# Reshaping a minibinder against an HNH endonuclease

The target is an HNH endonuclease from Chloroflexota, possibly just one domain of the protein. Its binding site combines a helical surface with a short strand and neighbouring loops.

Target sequence: MSKRCPQCGAIFLSGEQCRVRFDLCLALEFEHPMTFGAVHHLTVACYMIQHNAYARDGWLEARKMVVQFVHDGVTPAEARKQNRSRFHSGQRKWRVTKGVKLSEFDTITWTRTIADVRLDDPEVYCADIKLWATHVLADTEPLLRRIGPASPIP

Starting minibinder, 66 residues: MSDYEKYAKKFVKEHPKDYKKLEKVFSDGTFDFEKLQKLMDEIKSPEQQNIFMRITDIIIIKNEEN

The predicted pose of the binder on its target:
């Protein structure tokens, strides 16, 4: 029936692709910024992490920020404040998208994907995006423990 | 063109000064965190911070495609 996404393993009943669903999610968020768009930072990070779209450094940093968003409940602005001293005293520039990709990406088994996000109404949508982010963190934890703490981030 | 691409282009056209400021933060896929933080600290309104966040993501997604 439908093809499995080669990067995150998502299966769509309609034969949809992950990028098409991502574009639908972003369109909802842009059209309804105060409701659907409340989770925009999670939607983008989860998609990019699950599709290895960041460069290695960007992938690792994005994951650290998702930890702050999910576990600490902080806003993007608050997360940047918490990280300021780390960037101030160390590397101030790093690659986000262009550069060497995370080579260990294919070892990750994903348990929830964008295919599991319902678009019915903003409360359901936002809850599903937050659940997706929680699974992304859990699914990537074994890899992070294996490759070690290359950058000690809180 | 997807609906996202249409909204993103419209959003950038509605915020051209903000787009140019943020474009300078992301040079050839490289993120300058200190420059971004300085720009974000200058913004007092939550609505303007949200605009900057959305433009940042538009730039990142565009750079991934290239």
């Amino acid at each position: 029936m439908s093809k499995r996404c080669p990067q995150c393993g998502a299966i769509f009943l309609s034969g949809e692709q992950c990028r098409v669903r991502f574009d639908l999610c972003l369109a909802l968020e842009f059209e309804h910024p105060m409701t659907f768009g409340a989770v925009h930072h999670l939607t983008v990070a989860c998609y990019m992490i699950q599709h290895n779209a960041y460069a290695r450094d960007g992938w690792l940093e994005a994951r650290k920020m998702v930890v702050q968003f999910v576990h600490d409940g902080v806003t993007p602005a608050e997360a940047r404040k918490q990280n300021r001293s780390r960037f101030h005293s160390g590397q101030r520039k790093w690659r986000v998208t262009k550069g060497v990709k995370l080579s260990e990406f294919d070892t990750i088994t994903w348990t929830r994907t964008i295919a599991d996000v319902r678009l019915d109404d903003p409360e359901v949508y936002c809850a599903d995006i937050k659940l997706w982010a929680t699974h992304v963190l859990a699914d990537t934890e074994p890899l992070l423990r294996r490759i070690g703490p290359a950058s000690p981030i809180p | 063109m997807s609906d996202y691409e249409k909204y993103a282009k419209k959003f950038v056209k509605e915020h051209p000064k903000d787009y140019k400021k943020l474009e300078k933060v992301f040079s050839d896929g490289t993120f300058d965190f200190e420059k971004l933080q300085k720009l974000m600290d200058e913004i007092k309104s939550p609505e303007q911070q949200n605009i900057f966040m959305r433009i940042t993501d538009i730039i990142i997604i565009k750079n991934e495609e290239n």

All structures and binding outcomes here are computed, not measured in a laboratory. Each mutant is compared with the template, meaning the best design so far. Residues belong to the binder unless labelled as the target's.

## Phe31→Val + Gln49→Tyr

Phe31, on the binder's strand, pairs its backbone with target Trp94 and rests against target Trp94 and Val96. Gln49, in helix 4, grazes target Ala77. With both replacements, predicted binding is far stronger, and this mutant becomes the template.

Val31 keeps the strand contacts, while Tyr49 reaches target Val74, Pro76 and Ala79. Gly29 gains a backbone hydrogen bond to target Thr97. The strand may seat better, but neither replacement can be credited alone.

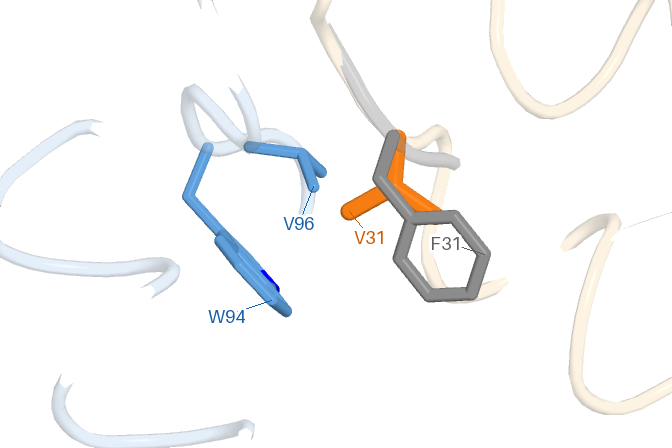
Phe31→Val beside target Trp94 and Val96, with the old side chain gray, the new one orange and target residues blue. The close-ups each come from a single predicted structure, whose polar contacts are dashed; only those that persist from model to model count as bonds in the text.

## Phe11→Trp

Phe11, in helix 1, leans on target Phe30. The computed verdict is an impaired binder. Tryptophan keeps the same partner, and contacts shift elsewhere without clearly explaining the loss.

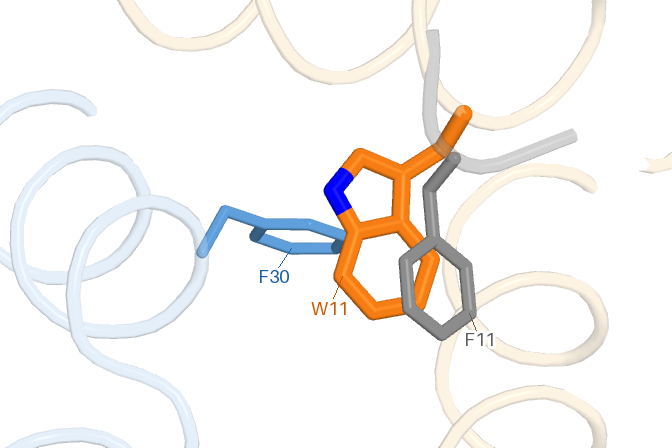
Phe11→Trp beside target Phe30.

## Arg54→Asn

Arg54, in helix 4, hydrogen-bonds to the backbone of target Glu29 and Gly37 and lies against target His40. The replacement seems to hurt predicted binding. Asparagine touches only target Phe30, probably lacking the reach and charge that suit this spot.

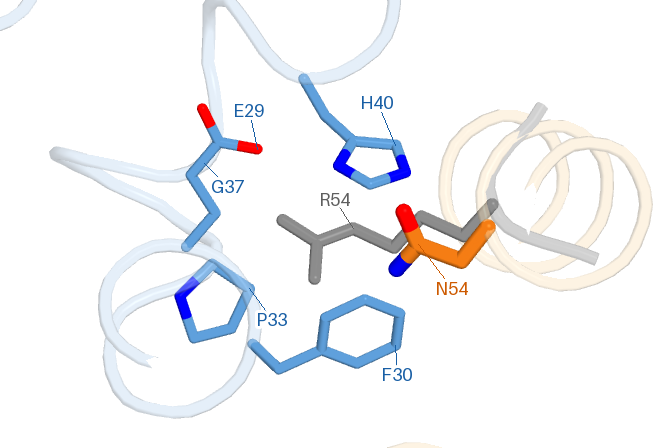
Arg54→Asn among target Glu29, Phe30, Gly37 and His40.

## Asn63→Met

Asn63, late in helix 4, brushes target Thr97 and Lys98. With methionine in place, modelled binding is weaker than the template's. Met63 settles against target Thr97, but Phe26 loses target Val96, so the added bulk may disturb nearby packing.

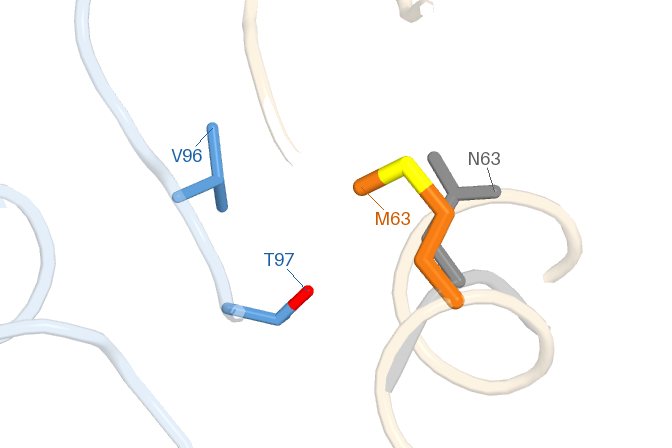
Asn63→Met beside target Val96 and Thr97.

## Met40→Tyr

Met40, in helix 3, contacts target Ala79 and Asn83. The prediction is an equivalent binder, and the template stays. Tyrosine lies against target Arg80 instead, apparently an even trade.

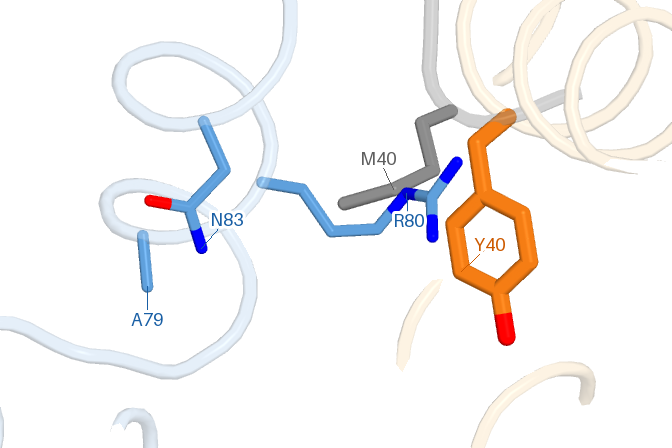
Met40→Tyr near target Ala79, Arg80 and Asn83.

## Asp57→Leu + Asn63→Glu

Asp57, in helix 4, hydrogen-bonds to target His40 and nestles against target His40 and Val44. Asn63 skims target Thr97 and Lys98. Together, the replacements appear to hurt in the model.

Leu57 keeps the packing but loses the hydrogen bond, while the Glu63 backbone bonds to target Lys98. The lost bond is a plausible cause, though this pair cannot establish it.

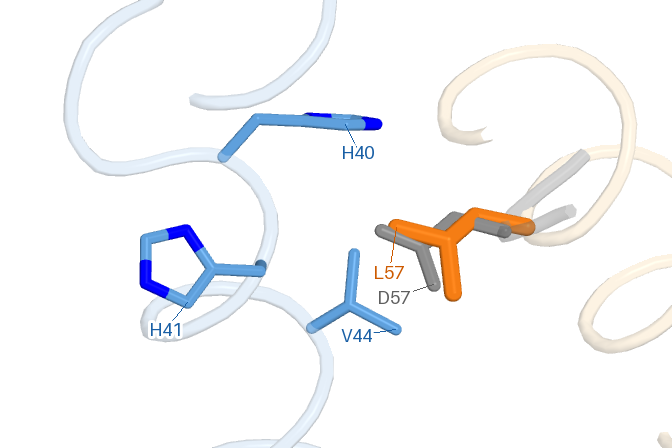
Asp57→Leu beside target His40, His41 and Val44.

## Tyr49→Met

Tyr49 covers target Val74, Pro76 and Ala79. With methionine there, expected binding is about the same, so tyrosine stays. Met49 touches target Ala77, and Met53 picks up target Pro76, suggesting that the ring's particular contacts are dispensable.

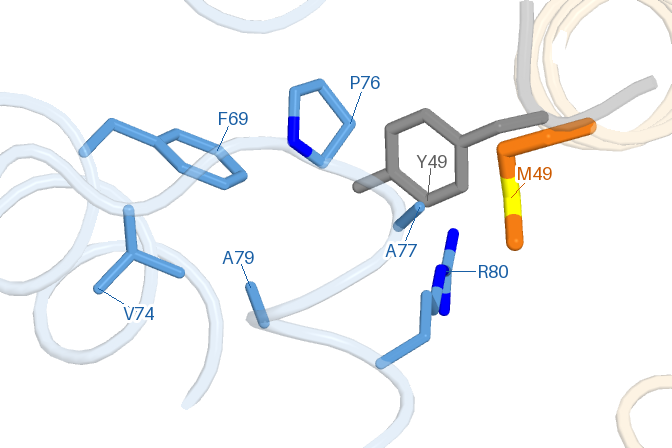
Tyr49→Met near target Val74, Pro76, Ala77 and Ala79.

## Gly29→Ile + Val31→Arg

Gly29, in the loop before the strand, makes backbone hydrogen bonds with target Val96 and Thr97. Val31 sits against target Trp94 and Val96. The computed verdict is a severely impaired binder.

Ile29 touches target Arg95 and Lys98 but forfeits those backbone bonds. Arg31 stays paired with target Trp94 yet loses target Val96. Either replacement could be loosening this edge of the interface.

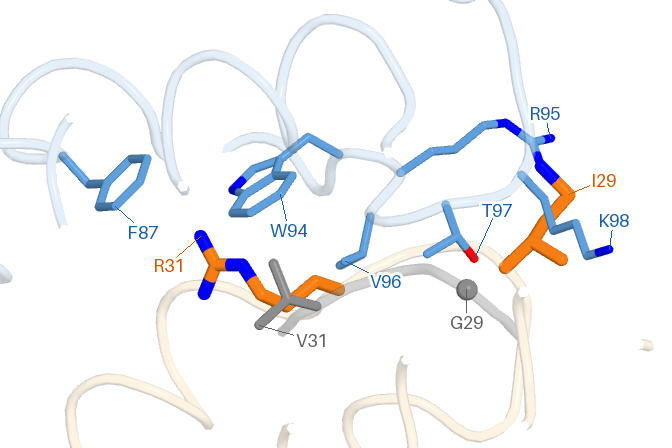
Gly29→Ile + Val31→Arg along target Trp94 through Lys98.

## Asn66→Gln

The terminal Asn66 only just reaches target Lys98. Its replacement seems to do nothing to predicted binding and is not kept. Glutamine hydrogen-bonds to that lysine, but a bond at a presumably mobile chain end may be worth little.

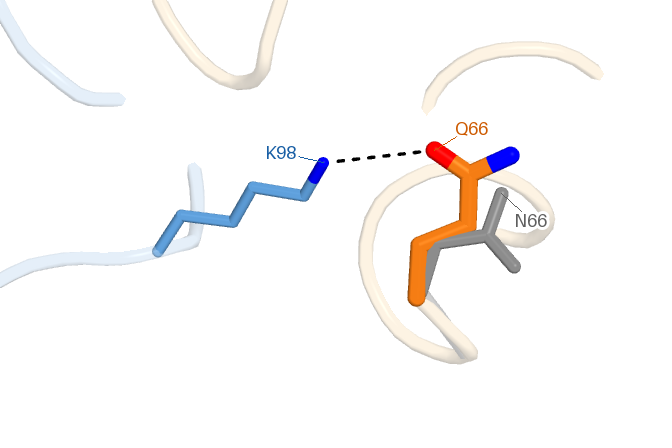
Asn66→Gln beside target Lys98.

## Asp3→Ser

Asp3, in helix 1, makes glancing contact with target Ala27. With serine in place, computed binding is weaker than the template's. Serine's contact is equally faint, so the local contacts offer no explanation.

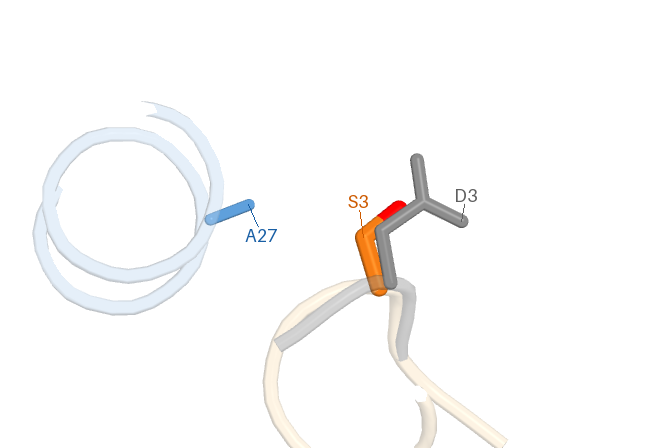
Asp3→Ser beside target Ala27.

## Arg54→Glu

This replacement reverses the charge of the arginine that reaches target Glu29, Gly37 and His40. The prediction is a greatly impaired binder. The mutant cannot be placed reliably on the target, so its contacts are unknown. A carboxylate would plausibly be repelled by the backbone carbonyls and acidic side chains nearby.

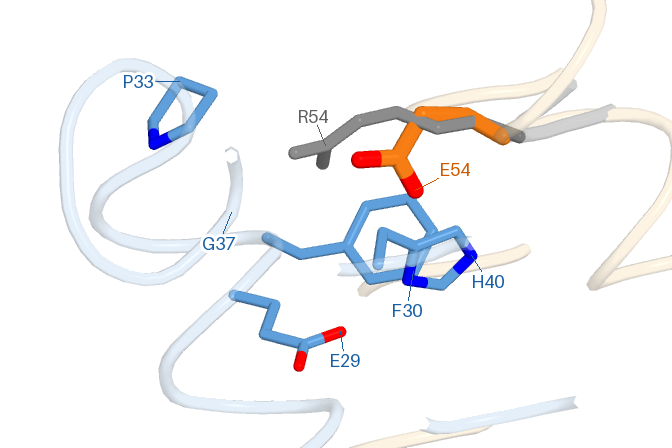
Arg54→Glu, laid onto the template's pose, near target Glu29, Gly37 and His40.

## Asp57→Leu

Here Asp57, the neighbour of target His40 and Val44, is replaced alone. The change appears to hurt modelled binding. Leucine still touches both but cannot hydrogen-bond to the histidine, which suggests that packing is no substitute for that polar link.

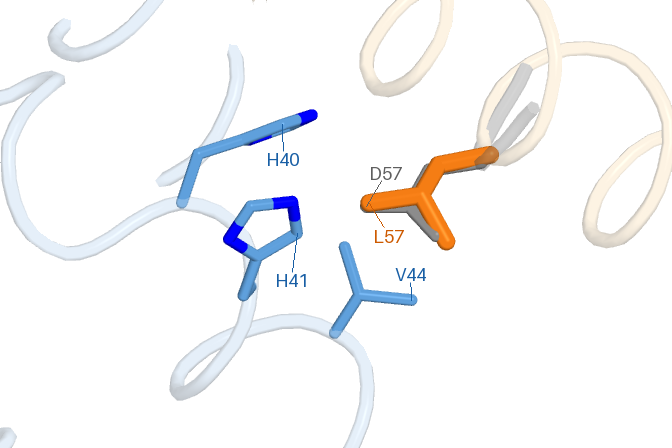
Asp57→Leu with target His40, His41 and Val44.

## Phe33→Glu

Phe33, in helix 3, rests on target Phe87 and Arg92 and shares a backbone hydrogen bond with the latter. With glutamate in place, predicted binding is stronger, and Glu33 joins the template.

It keeps both interactions with target Arg92 and exchanges the contact with target Phe87 for a hydrogen bond to target Trp94. An acid probably suits this arginine-rich part of the target.

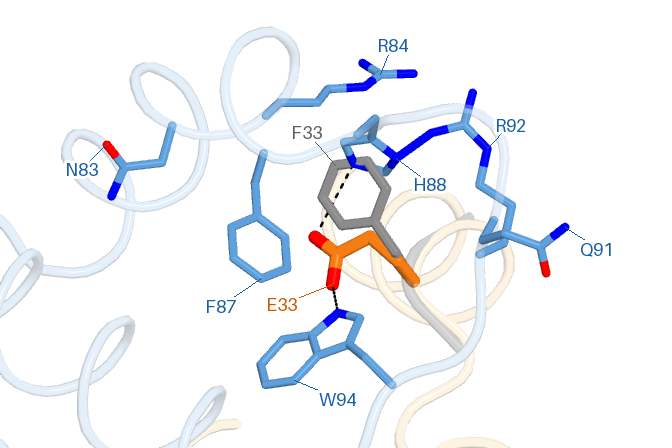
Phe33→Glu among target Arg84, Phe87, Arg92 and Trp94.

## Tyr4→Lys

Tyr4, in helix 1, spans target Asp23, Leu26 and Phe30. The model's verdict is an impaired binder. Lysine keeps the first two partners and forms a salt bridge with the aspartate, but loses target Phe30. The aromatic packing seems to be worth more than the charge pair.

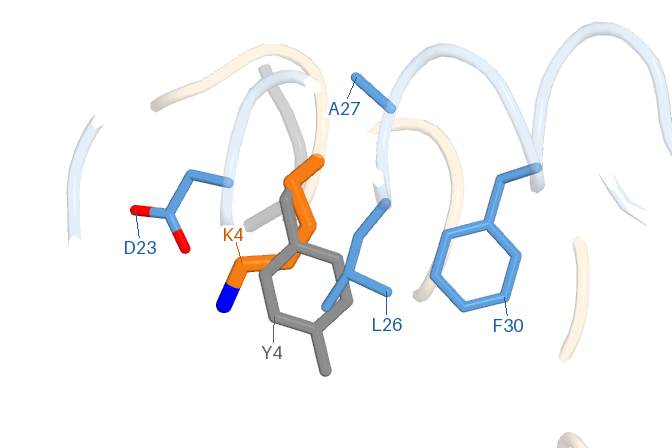
Tyr4→Lys beside target Asp23, Leu26 and Phe30.

## Met40→Phe + Asp57→Glu

Met40 now lies against target Arg80, while Asp57 bonds to target His40 and touches target Val44. The pair seems to hurt computed binding.

Both new side chains retain the packing, but Glu57 loses the hydrogen bond, and Arg54 also slips off target His40. The longer acid may fit poorly, although Phe40 could contribute.

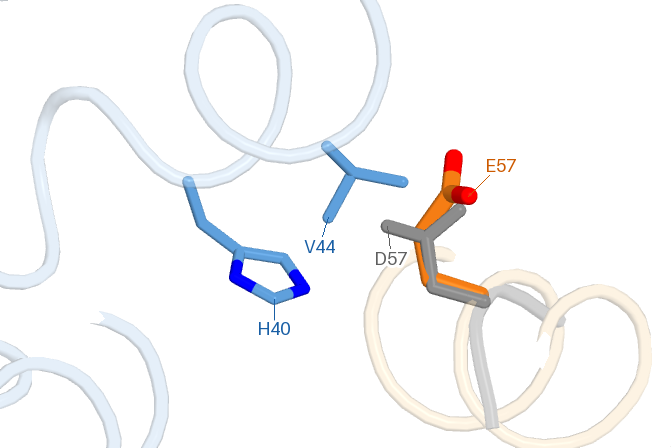
Asp57→Glu beside target His40 and Val44.

## Ile60→Phe

Ile60, in helix 4, touches target Val96. With phenylalanine there, expected binding roughly matches the template's, and isoleucine stays. The ring also reaches target Met48, Tyr54 and Thr97, but Glu64 loses target Met48, perhaps offsetting the gain.

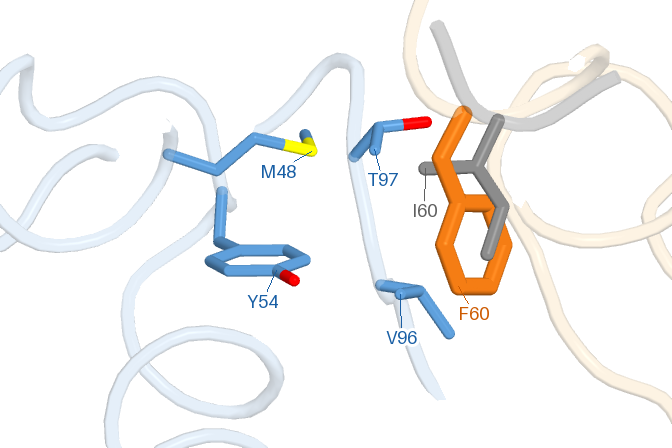
Ile60→Phe among target Met48, Tyr54, Val96 and Thr97.

## Gly29→Asp

Gly29 holds target Val96 and Thr97 through backbone hydrogen bonds alone. The prediction is an improved binder, and Asp29 is carried forward.

Aspartate preserves the pairing with target Val96 and hydrogen-bonds to the side chain of target Thr97 and the backbone of target Thr97 and Lys98. This network probably outweighs the loss of Asp28's salt bridge to that lysine.

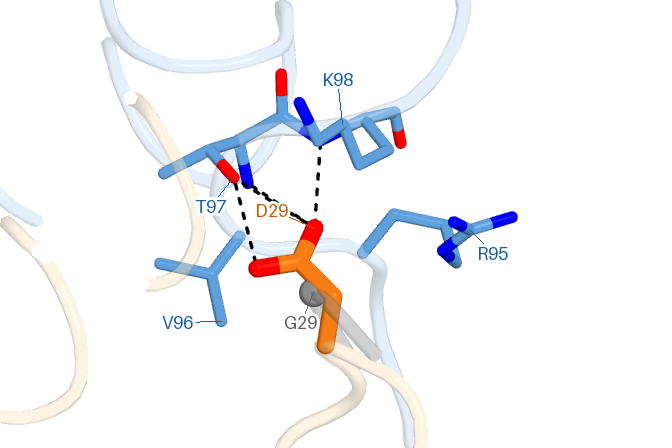
Gly29→Asp along target Arg95, Val96, Thr97 and Lys98.

## Asp57→Asn + Asn66→Val

Asp57 engages target His40 and Val44, while Asn66 grazes target Lys98. These replacements seem to help predicted binding, and both are kept.

Asn57 retains the hydrogen bond and packing, and Val66 remains peripheral. Asn50 now bonds to the backbone of target Pro33 and Gly37, while Arg54 trades its hydrogen bonds for contact with target Pro33. A neutral partner may suit target His40, but the two replacements are not tested separately.

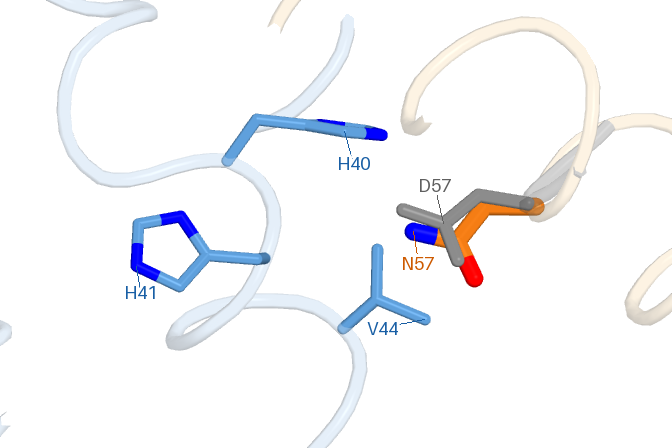
Asp57→Asn beside target His40, His41 and Val44.

## What this target wants from a binder

The best design carries Gly29→Asp + Phe31→Val + Phe33→Glu + Gln49→Tyr + Asp57→Asn + Asn66→Val and is predicted to bind far better than the starting minibinder.

Final sequence: MSDYEKYAKKFVKEHPKDYKKLEKVFSDDTVDEEKLQKLMDEIKSPEQYNIFMRITNIIIIKNEEV

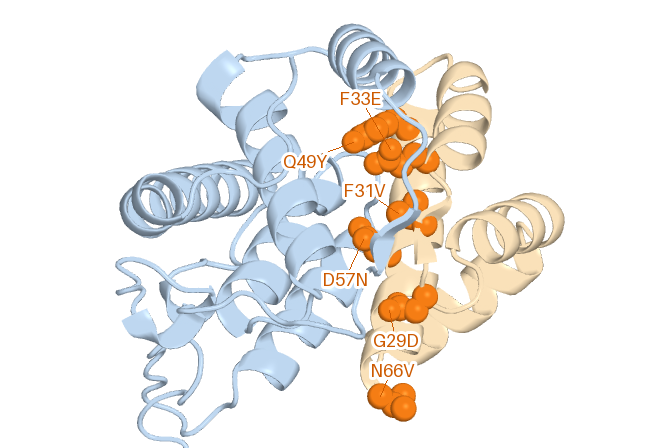
The final complex, with the target pale blue, the binder pale orange and side chains that differ from the start as orange spheres.

The predictions favor backbone pairing along target Arg92 to Val96, with acidic side chains at binder positions 29 and 33 hydrogen-bonding to this basic stretch. A compact hydrophobic residue at 31 fits between them.

On the target's helical face, they favor a long, positive arginine at binder position 54 and a short polar residue at 57 that can hydrogen-bond to target His40. Binder Tyr4 and Phe11 supply the aromatic packing around target Phe30. Binder positions 40, 49, 60 and 66 tolerate the single replacements tried, and extra contacts there bring no clear predicted gain.

The models argue most strongly against an acid at binder position 54 and against combining Ile29 with Arg31. They also disfavor Asn54, Leu57, Lys4, Trp11, Met63 and Ser3 in the binder.